Engineer: The target is a recombinase family protein from an Anaerolineae bacterium, possibly just one domain of it. The site mixes greasy side chains with acidic ones and exposed backbone, so how does a binder cover the grease without leaving polar groups stranded? I have a 69-residue minibinder.

Target: MQNINEPQIALCYVRQSGSGKNSQAAIERQQVNILHVSEVLGWEPEWYEDVDEPGIEAAASERLAWEALQERFGAPDVTALVMDDLTRLHRNPDELDALMQTLDEYGIQLITAASMGLVA

Starting binder: DAARRRREAFRVFSYILVVIEFLRANGFDANGNPLDPGQPLSPEQRREQRTLVRLFARYMRLFLRIISQ

Here is the predicted structure of the unmutated complex.
């Protein structure tokens, strides 16, 4: 339940595996798309990024920022989870089901730039 | 009140849009039918299909109930 006397925060998630110039461009596109959605809807972005570093592939499977982001779901000023494309996080429908049930319990909107037609 | 119902309707609609996104990414149209009907579905693909169709129905029913208040 949102408290109308507090800022509206969007938890903004960026995920990119791989490295190199194309990966950096993909990260930047996600950031632009997510920021645009947050600005149009009037939300303050709070950024969480799980991106591979150039030349280091072993960390690609770790989702440390995603885990930290989930700890924010209970905060009263959090209104939305925003990302470019949800398939960057989950391809397994059971994981989507669990996430949606959790978001619904907390009253958190789920916005993707892909579903909003916002691709830069 | 009406403002609260509109906010709840938008939230649930956002879930429906993401389920449609997942259906397409997993090879199904918005109704849950295979985009390539000539391919037999594996047992895992059938499980995924059933889950996504159930999610679509769950949130569509909720959305329709909210907007009919």
């Amino acid at each position: 339940m949102q408290n109308i006397n507090e800022p509206q925060i969007a938890l903004c998630y960026v995920r990119q595996s791989g490295s190199g110039k194309n990966s950096q461009a993909a990260i930047e596109r996600q950031q632009v798309n997510i920021l645009h959605v947050s600005e149009v809807l009037g939300w303050e972005p709070e950024w969480y990024e799980d991106v591979d570093e150039p030349g280091i592939e072993a960390a690609a499977s770790e989702r440390l920022a995603w885990e930290a982001l989930q700890e924010r779901f209970g905060a009263p000023d959090v209104t939305a989870l925003v990302m470019d494309d949800l398939t960057r996080l989950h391809r397994n429908p059971d994981e989507l089901d669990a996430l949606m049930q959790t978001l619904d319990e907390y009253g958190i909107q789920l916005i993707t730039a892909a579903s909003m037609g916002l691709v830069a | 009140d009406a403002a609260r119902r509109r906010r709840e309707a938008f939230r649930v609609f956002s879930y429906i849009l993401v389920v449609i996104e997942f259906l397409r990414a997993n090879g199904f149209d918005a109704n849950g039918n295979p985009l390539d009907p000539g391919q037999p579905l594996s047992p895992e693909q059938r499980r995924e299909q059933r889950t996504l169709v159930r999610l679509f129905a769950r949130y569509m029913r909720l959305f329709l109930r909210i907007i009919s208040q």

Analyst: Its first helix makes most of the contacts, helped by the second. Nothing here is measured in a lab: structures and outcomes alike come from computational prediction. Each design is compared with the template, the best one so far.

Engineer: Does p.Tyr15Phe impair binding?

Analyst: Yes, predicted binding is impaired. The ring still lies against target Met100, Leu103, Asp104, Gln109 and Leu110, but without the hydroxyl it cannot hydrogen-bond to the backbone of Leu103, Asp104 and Ile108. That probably costs this template some grip.

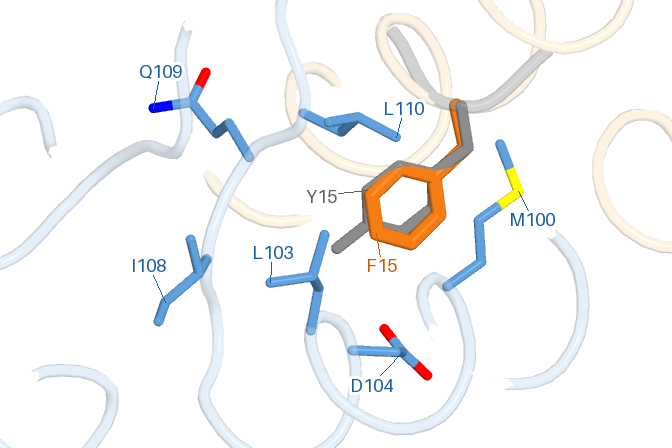
The p.Tyr15Phe site near target Met100, Leu103, Asp104 and Ile108, with the old side chain gray, the new one orange and target residues blue. Here and below, any dashes link polar atoms that lie close in one sampled model; a bond that most other predictions lack is treated as absent in the text.

Engineer: Do p.Phe22Met and p.Ala25Ile together make the association less stable?

Analyst: No, the modelled association becomes more stable, and this design becomes the template. Met22 keeps the phenylalanine's contacts with target Leu86, Arg91 and Leu96, giving up Pro93. Ile25 reaches target Thr87 and Arg91, where alanine had no steady contact. A flexible chain beside a larger branched one may fit this patch better, though neither mutation can be credited alone.

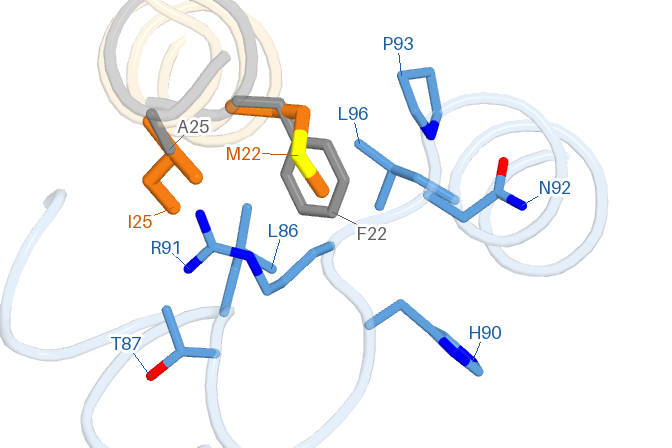
The p.Phe22Met and p.Ala25Ile sites, with target Leu86, Thr87, Arg91, Pro93 and Leu96.

Engineer: Suppose I introduce p.Tyr59Phe in the second helix. What happens to binding?

Analyst: Predicted binding decreases. Both rings rest against target Met100, so the contacts don't explain the loss.

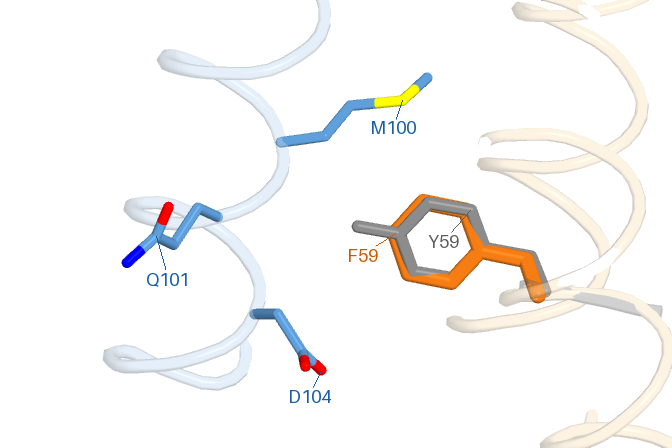
The p.Tyr59Phe site, with target Met100, Gln101 and Asp104.

Engineer: Does the p.Phe10Met variant bind more tightly than the template?

Analyst: No, it is predicted to bind about as tightly. Phe10 covers target Gln109 and Ile111, while methionine only grazes Gln109, so that coverage seems to matter little. The template stays.

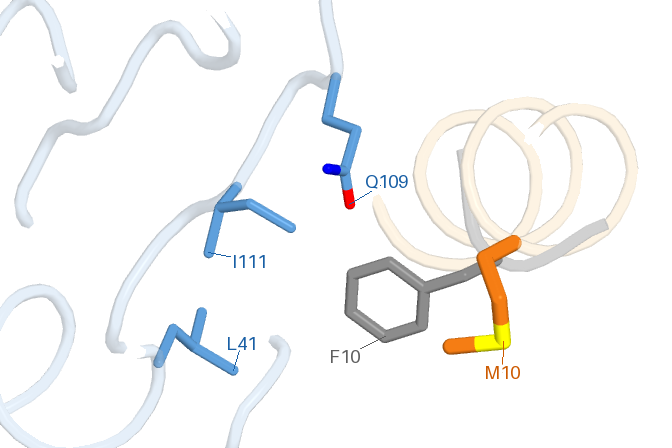
The p.Phe10Met site, with target Gln109 and Ile111.

Engineer: Does p.Val18Ala impair binding?

Analyst: No, it improves predicted binding and gives us a new template. Val18 touches target Leu86, Leu96 and Leu110, whereas alanine touches only Leu110. Lost contacts don't explain a gain, but perhaps the branched valine crowds these leucines and a lone methyl lets the helix settle.

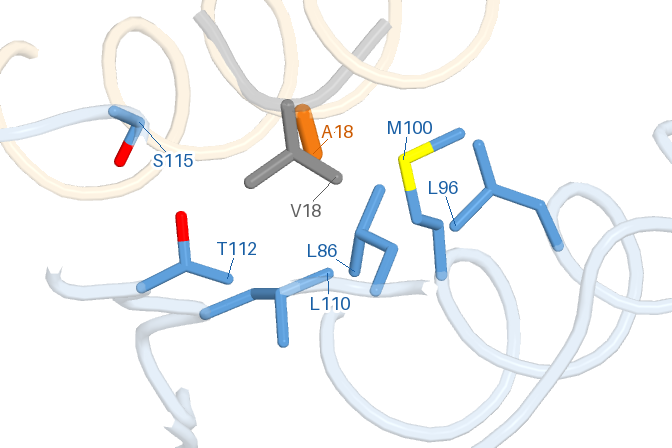
The p.Val18Ala site, with target Leu86, Leu96 and Leu110.

Engineer: Do p.Phe10Ser and p.Phe13Leu make the association less stable?

Analyst: No, computed stability is about the same. Ser10 loses target Ile111 and only brushes Gln109, and Leu13 loses the phenylalanine's faint touch on target Val119. Both rings look dispensable, but the template is unchanged.

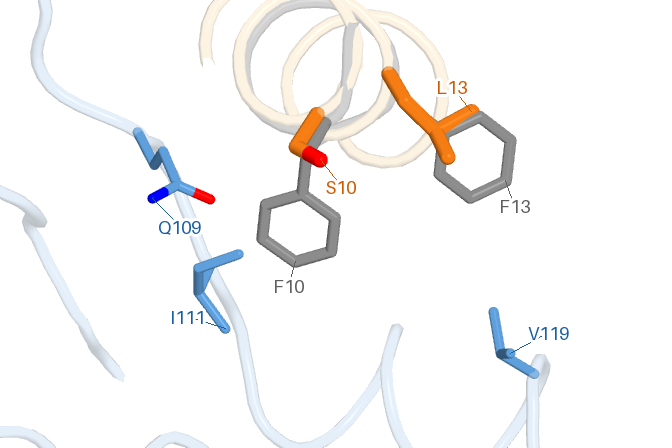
The p.Phe10Ser and p.Phe13Leu sites, with target Gln109, Ile111 and Val119.

Engineer: What happens to binding if I introduce p.Arg11Lys with p.Glu21Asp?

Analyst: Binding is expected to decrease. Lys11 keeps arginine's salt bridge to target Asp104 and adds a hydrogen bond to its backbone. Asp21, a carbon shorter than glutamate, loses the hydrogen bonds to target Thr112 and the Leu86 backbone. Binder Glu8 also ends up near target Asp104, a like charge. I suspect the shorter reach at 21, but the mutations aren't separated.

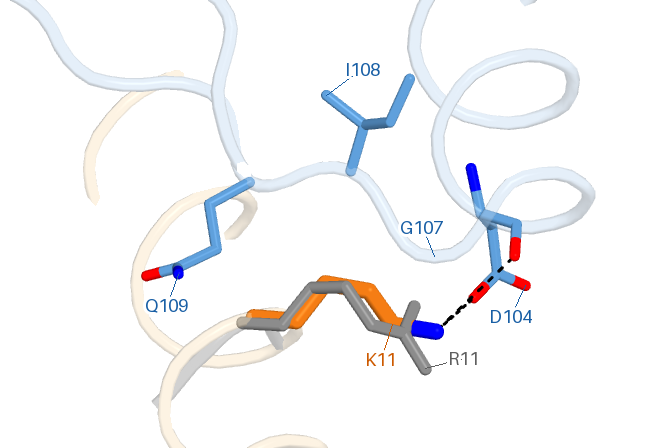
The p.Arg11Lys site, with target Asp104, Gly107, Ile108 and Gln109.

Engineer: On the current template, does the p.Tyr15Phe variant bind more tightly?

Analyst: No, about as tightly in the prediction, so it isn't adopted. The backbone hydrogen bonds vanish again, and both this ring and binder Phe10 lose target Gln109, while contact with Met100, Leu103, Asp104 and Leu110 holds. The hydroxyl's value apparently depends on the rest of the interface.

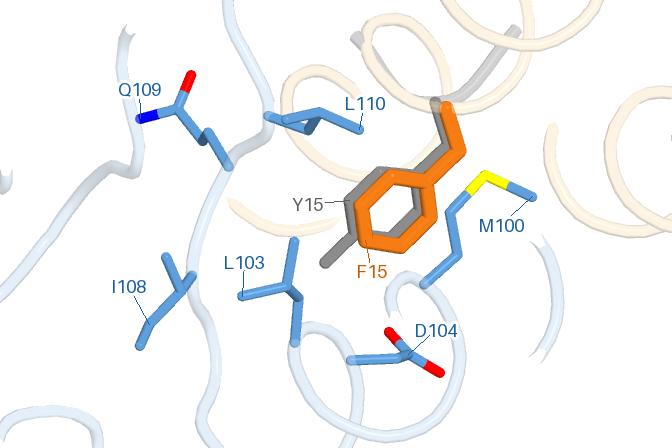
The p.Tyr15Phe site, with target Met100, Leu103, Asp104, Gln109 and Leu110.

Engineer: Does p.Pro40Glu impair binding?

Analyst: No, predicted binding is left intact, and the template stands. Position 40 lies in a binder loop, where neither residue has a lasting contact with the target.

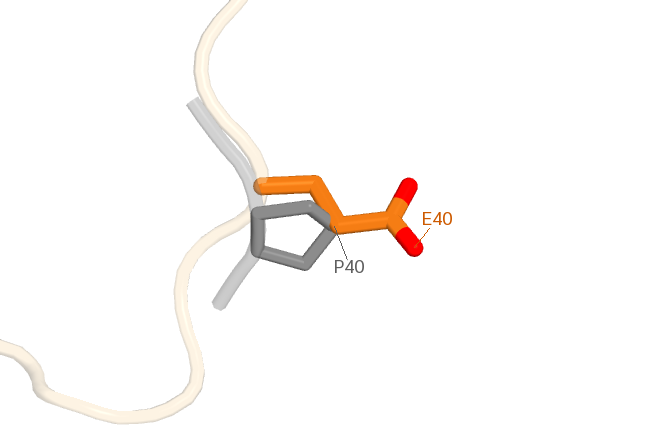
The p.Pro40Glu site, with no target residue close enough to draw.

Engineer: Do p.Met22Phe and p.Ile25Val make the association less stable?

Analyst: Yes, the modelled association becomes far less stable. Phe22 adds contacts with target His90, Asn92 and Pro93, but Val25 keeps only Thr87, losing Leu86 and Arg91. Binder Asn26 also loses its hydrogen bond to the target's Arg91 backbone. The rigid ring may push this loop out of reach, or valine may be too short. Touching more residues needn't mean fitting better.

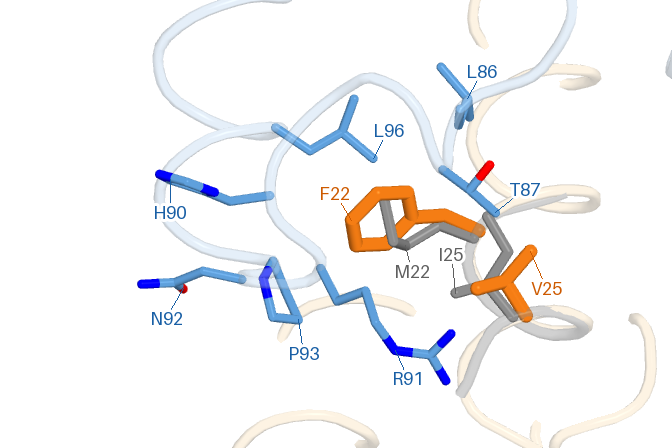
The p.Met22Phe and p.Ile25Val sites, with target Leu86, Thr87, His90, Arg91, Asn92 and Pro93.

Engineer: Say I introduce p.Leu17Lys. What happens to binding?

Analyst: Predicted binding stays put, as does the template. Lysine meets target Val119 as leucine does, plausibly through the hydrocarbon part of its chain. Binder Phe10 slips off target Gln109 at no evident cost.

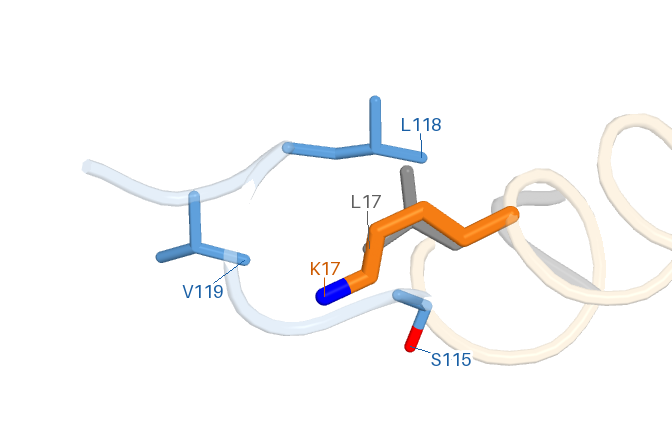
The p.Leu17Lys site, with target Ser115, Leu118 and Val119.

Engineer: Does the variant with p.Val19Tyr and p.Glu48Lys bind more tightly than the template?

Analyst: No, far less tightly, by prediction. Val19 sits against target Met100, and tyrosine extends to Leu96 as well. Lys48 keeps the glutamate's contact with target Pro93 but reverses the charge. The ring may be too bulky, or the positive charge unwelcome, and this pair can't tell us which.

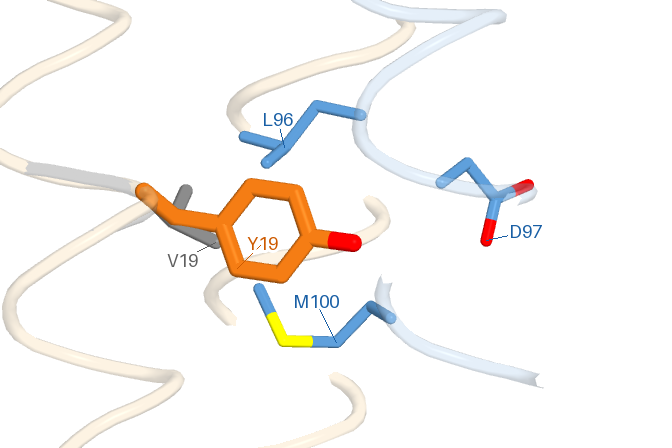
The p.Val19Tyr site, with target Leu96, Asp97 and Met100.

Engineer: Do p.Arg24Leu and p.Leu52Ile impair binding?

Analyst: Yes, predicted binding is severely impaired. In the template, Arg24 has no steady target contact and Leu52 leans on target Pro93. The variant can't be placed on the target reliably, so there are no new contacts to interpret. Losing a surface charge or branching closer to the helix backbone could disturb the binder, but that is conjecture.

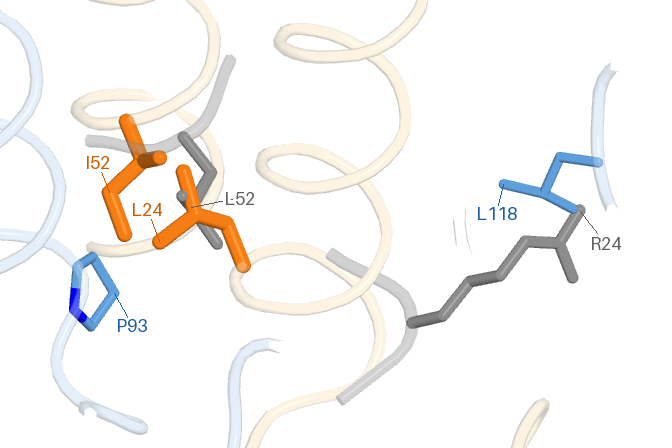
The p.Arg24Leu and p.Leu52Ile variant laid onto the template's pose, with target Pro93 and Leu118.

Engineer: Do p.Tyr15Phe and p.Tyr59His make the association less stable?

Analyst: Yes, much less stable in the model. Phe15 now retains only target Met100, and His59 loses the tyrosine's hold on that same residue. Since p.Tyr15Phe alone is tolerated on this template, the damage probably comes from His59 or from the combination.

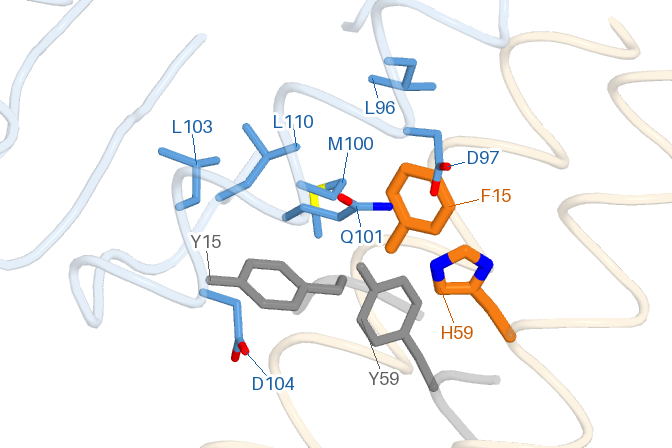
The p.Tyr15Phe and p.Tyr59His sites, with target Met100, Leu103, Asp104 and Leu110.

Engineer: What happens to binding with p.Tyr15His and p.Glu48Gln?

Analyst: Computed binding decreases. His15 touches target Met100 and Leu103 and hydrogen-bonds to Asp104, but loses Gln109, Leu110 and the tyrosine's backbone bonds. Gln48 stays against target Pro93, and a new hydrogen bond from binder Tyr59 to target Asp104 doesn't make up the difference. The smaller, more polar ring may fill the pocket poorly, though the lost charge at 48 could contribute.

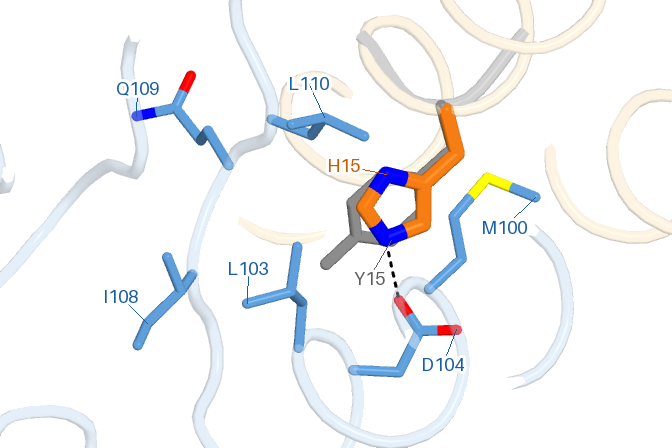
The p.Tyr15His site, with target Met100, Leu103, Asp104, Gln109 and Leu110.

Engineer: Does the variant with p.Arg7Leu and p.Glu21Ser bind more tightly?

Analyst: No, it is expected to bind far less tightly. Leu7 loses only arginine's glancing contact with target Gln2. Ser21 loses the hydrogen bonds to target Thr112 and the Leu86 backbone, and hardly reaches either residue. As with aspartate, this suggests that glutamate's reach outweighs its repulsion from target Asp85, although both designs carry a second mutation.

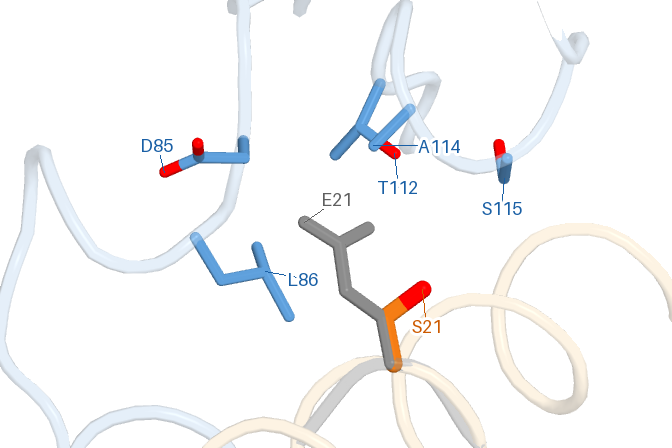
The p.Glu21Ser site, with target Asp85, Leu86, Thr112 and Ser115.

Engineer: Does p.Tyr15Gly impair binding?

Analyst: Yes, predicted binding is greatly impaired. The tyrosine's packing and hydrogen bonds give way to a faint touch on target Met100, and binder Tyr59 bonding to target Asp104 doesn't compensate. Given the milder effects of phenylalanine alone, the ring's bulk likely matters more than its hydroxyl. Glycine may also loosen the helix.

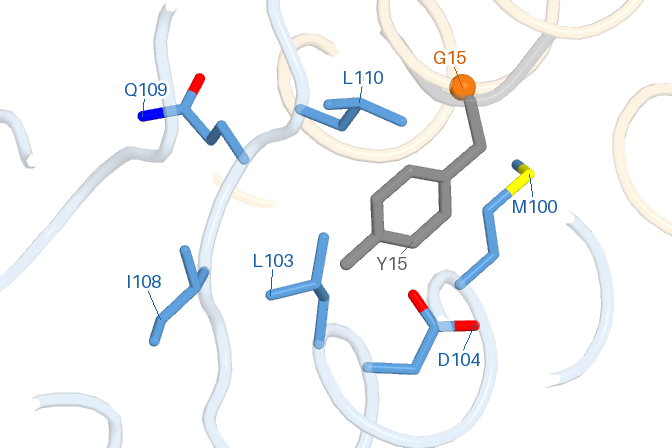
The p.Tyr15Gly site, with target Met100, Leu103, Asp104 and Leu110.

Engineer: Does p.Leu55Ile make the association less stable?

Analyst: No, modelled stability is about the same, so the template stays. Leu55 contacts target Asp97 and Met100, while isoleucine keeps only Asp97. This second-helix position seems to tolerate a change of shape.

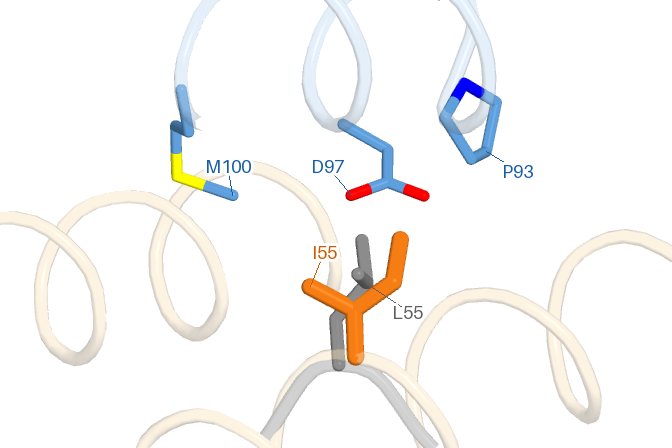
The p.Leu55Ile site, with target Pro93, Asp97 and Met100.

Engineer: Which design comes out best overall?

Analyst: The template carrying p.Val18Ala, p.Phe22Met and p.Ala25Ile. It is predicted to bind far better than the starting design, with a confidently modelled interface.

Final binder: DAARRRREAFRVFSYILAVIEMLRINGFDANGNPLDPGQPLSPEQRREQRTLVRLFARYMRLFLRIISQ

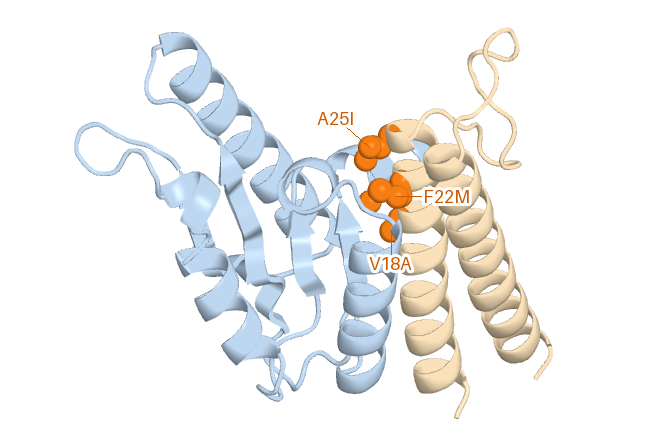
The whole final complex, with the target pale blue, the binder pale orange and the side chains that differ from the start as orange spheres.

Engineer: So what does this target want from a binder?

Analyst: The predictions favor a large aromatic at binder position 15, preferably tyrosine, filling the space among target Met100, Leu103 and Leu110. They favor a small alanine at 18, and flexible Met22 paired with Ile25 against target Leu86 and Arg91. Position 21 appears to need glutamate's length to reach target Thr112 and the Leu86 backbone, and 59 does best as tyrosine, beside target Met100. Binder Arg11 and Arg58 form salt bridges with target Asp104 and Asp97, though their worth is never isolated.

Binder positions 10, 13, 17, 40 and 55 tolerate the substitutions tried. The predictions argue against removing the ring at 15 or the hydroxyl at 59 and, less certainly because the mutations come in pairs, against shortening 21, putting bulky rings at 19 or 22, or combining p.Arg24Leu with p.Leu52Ile.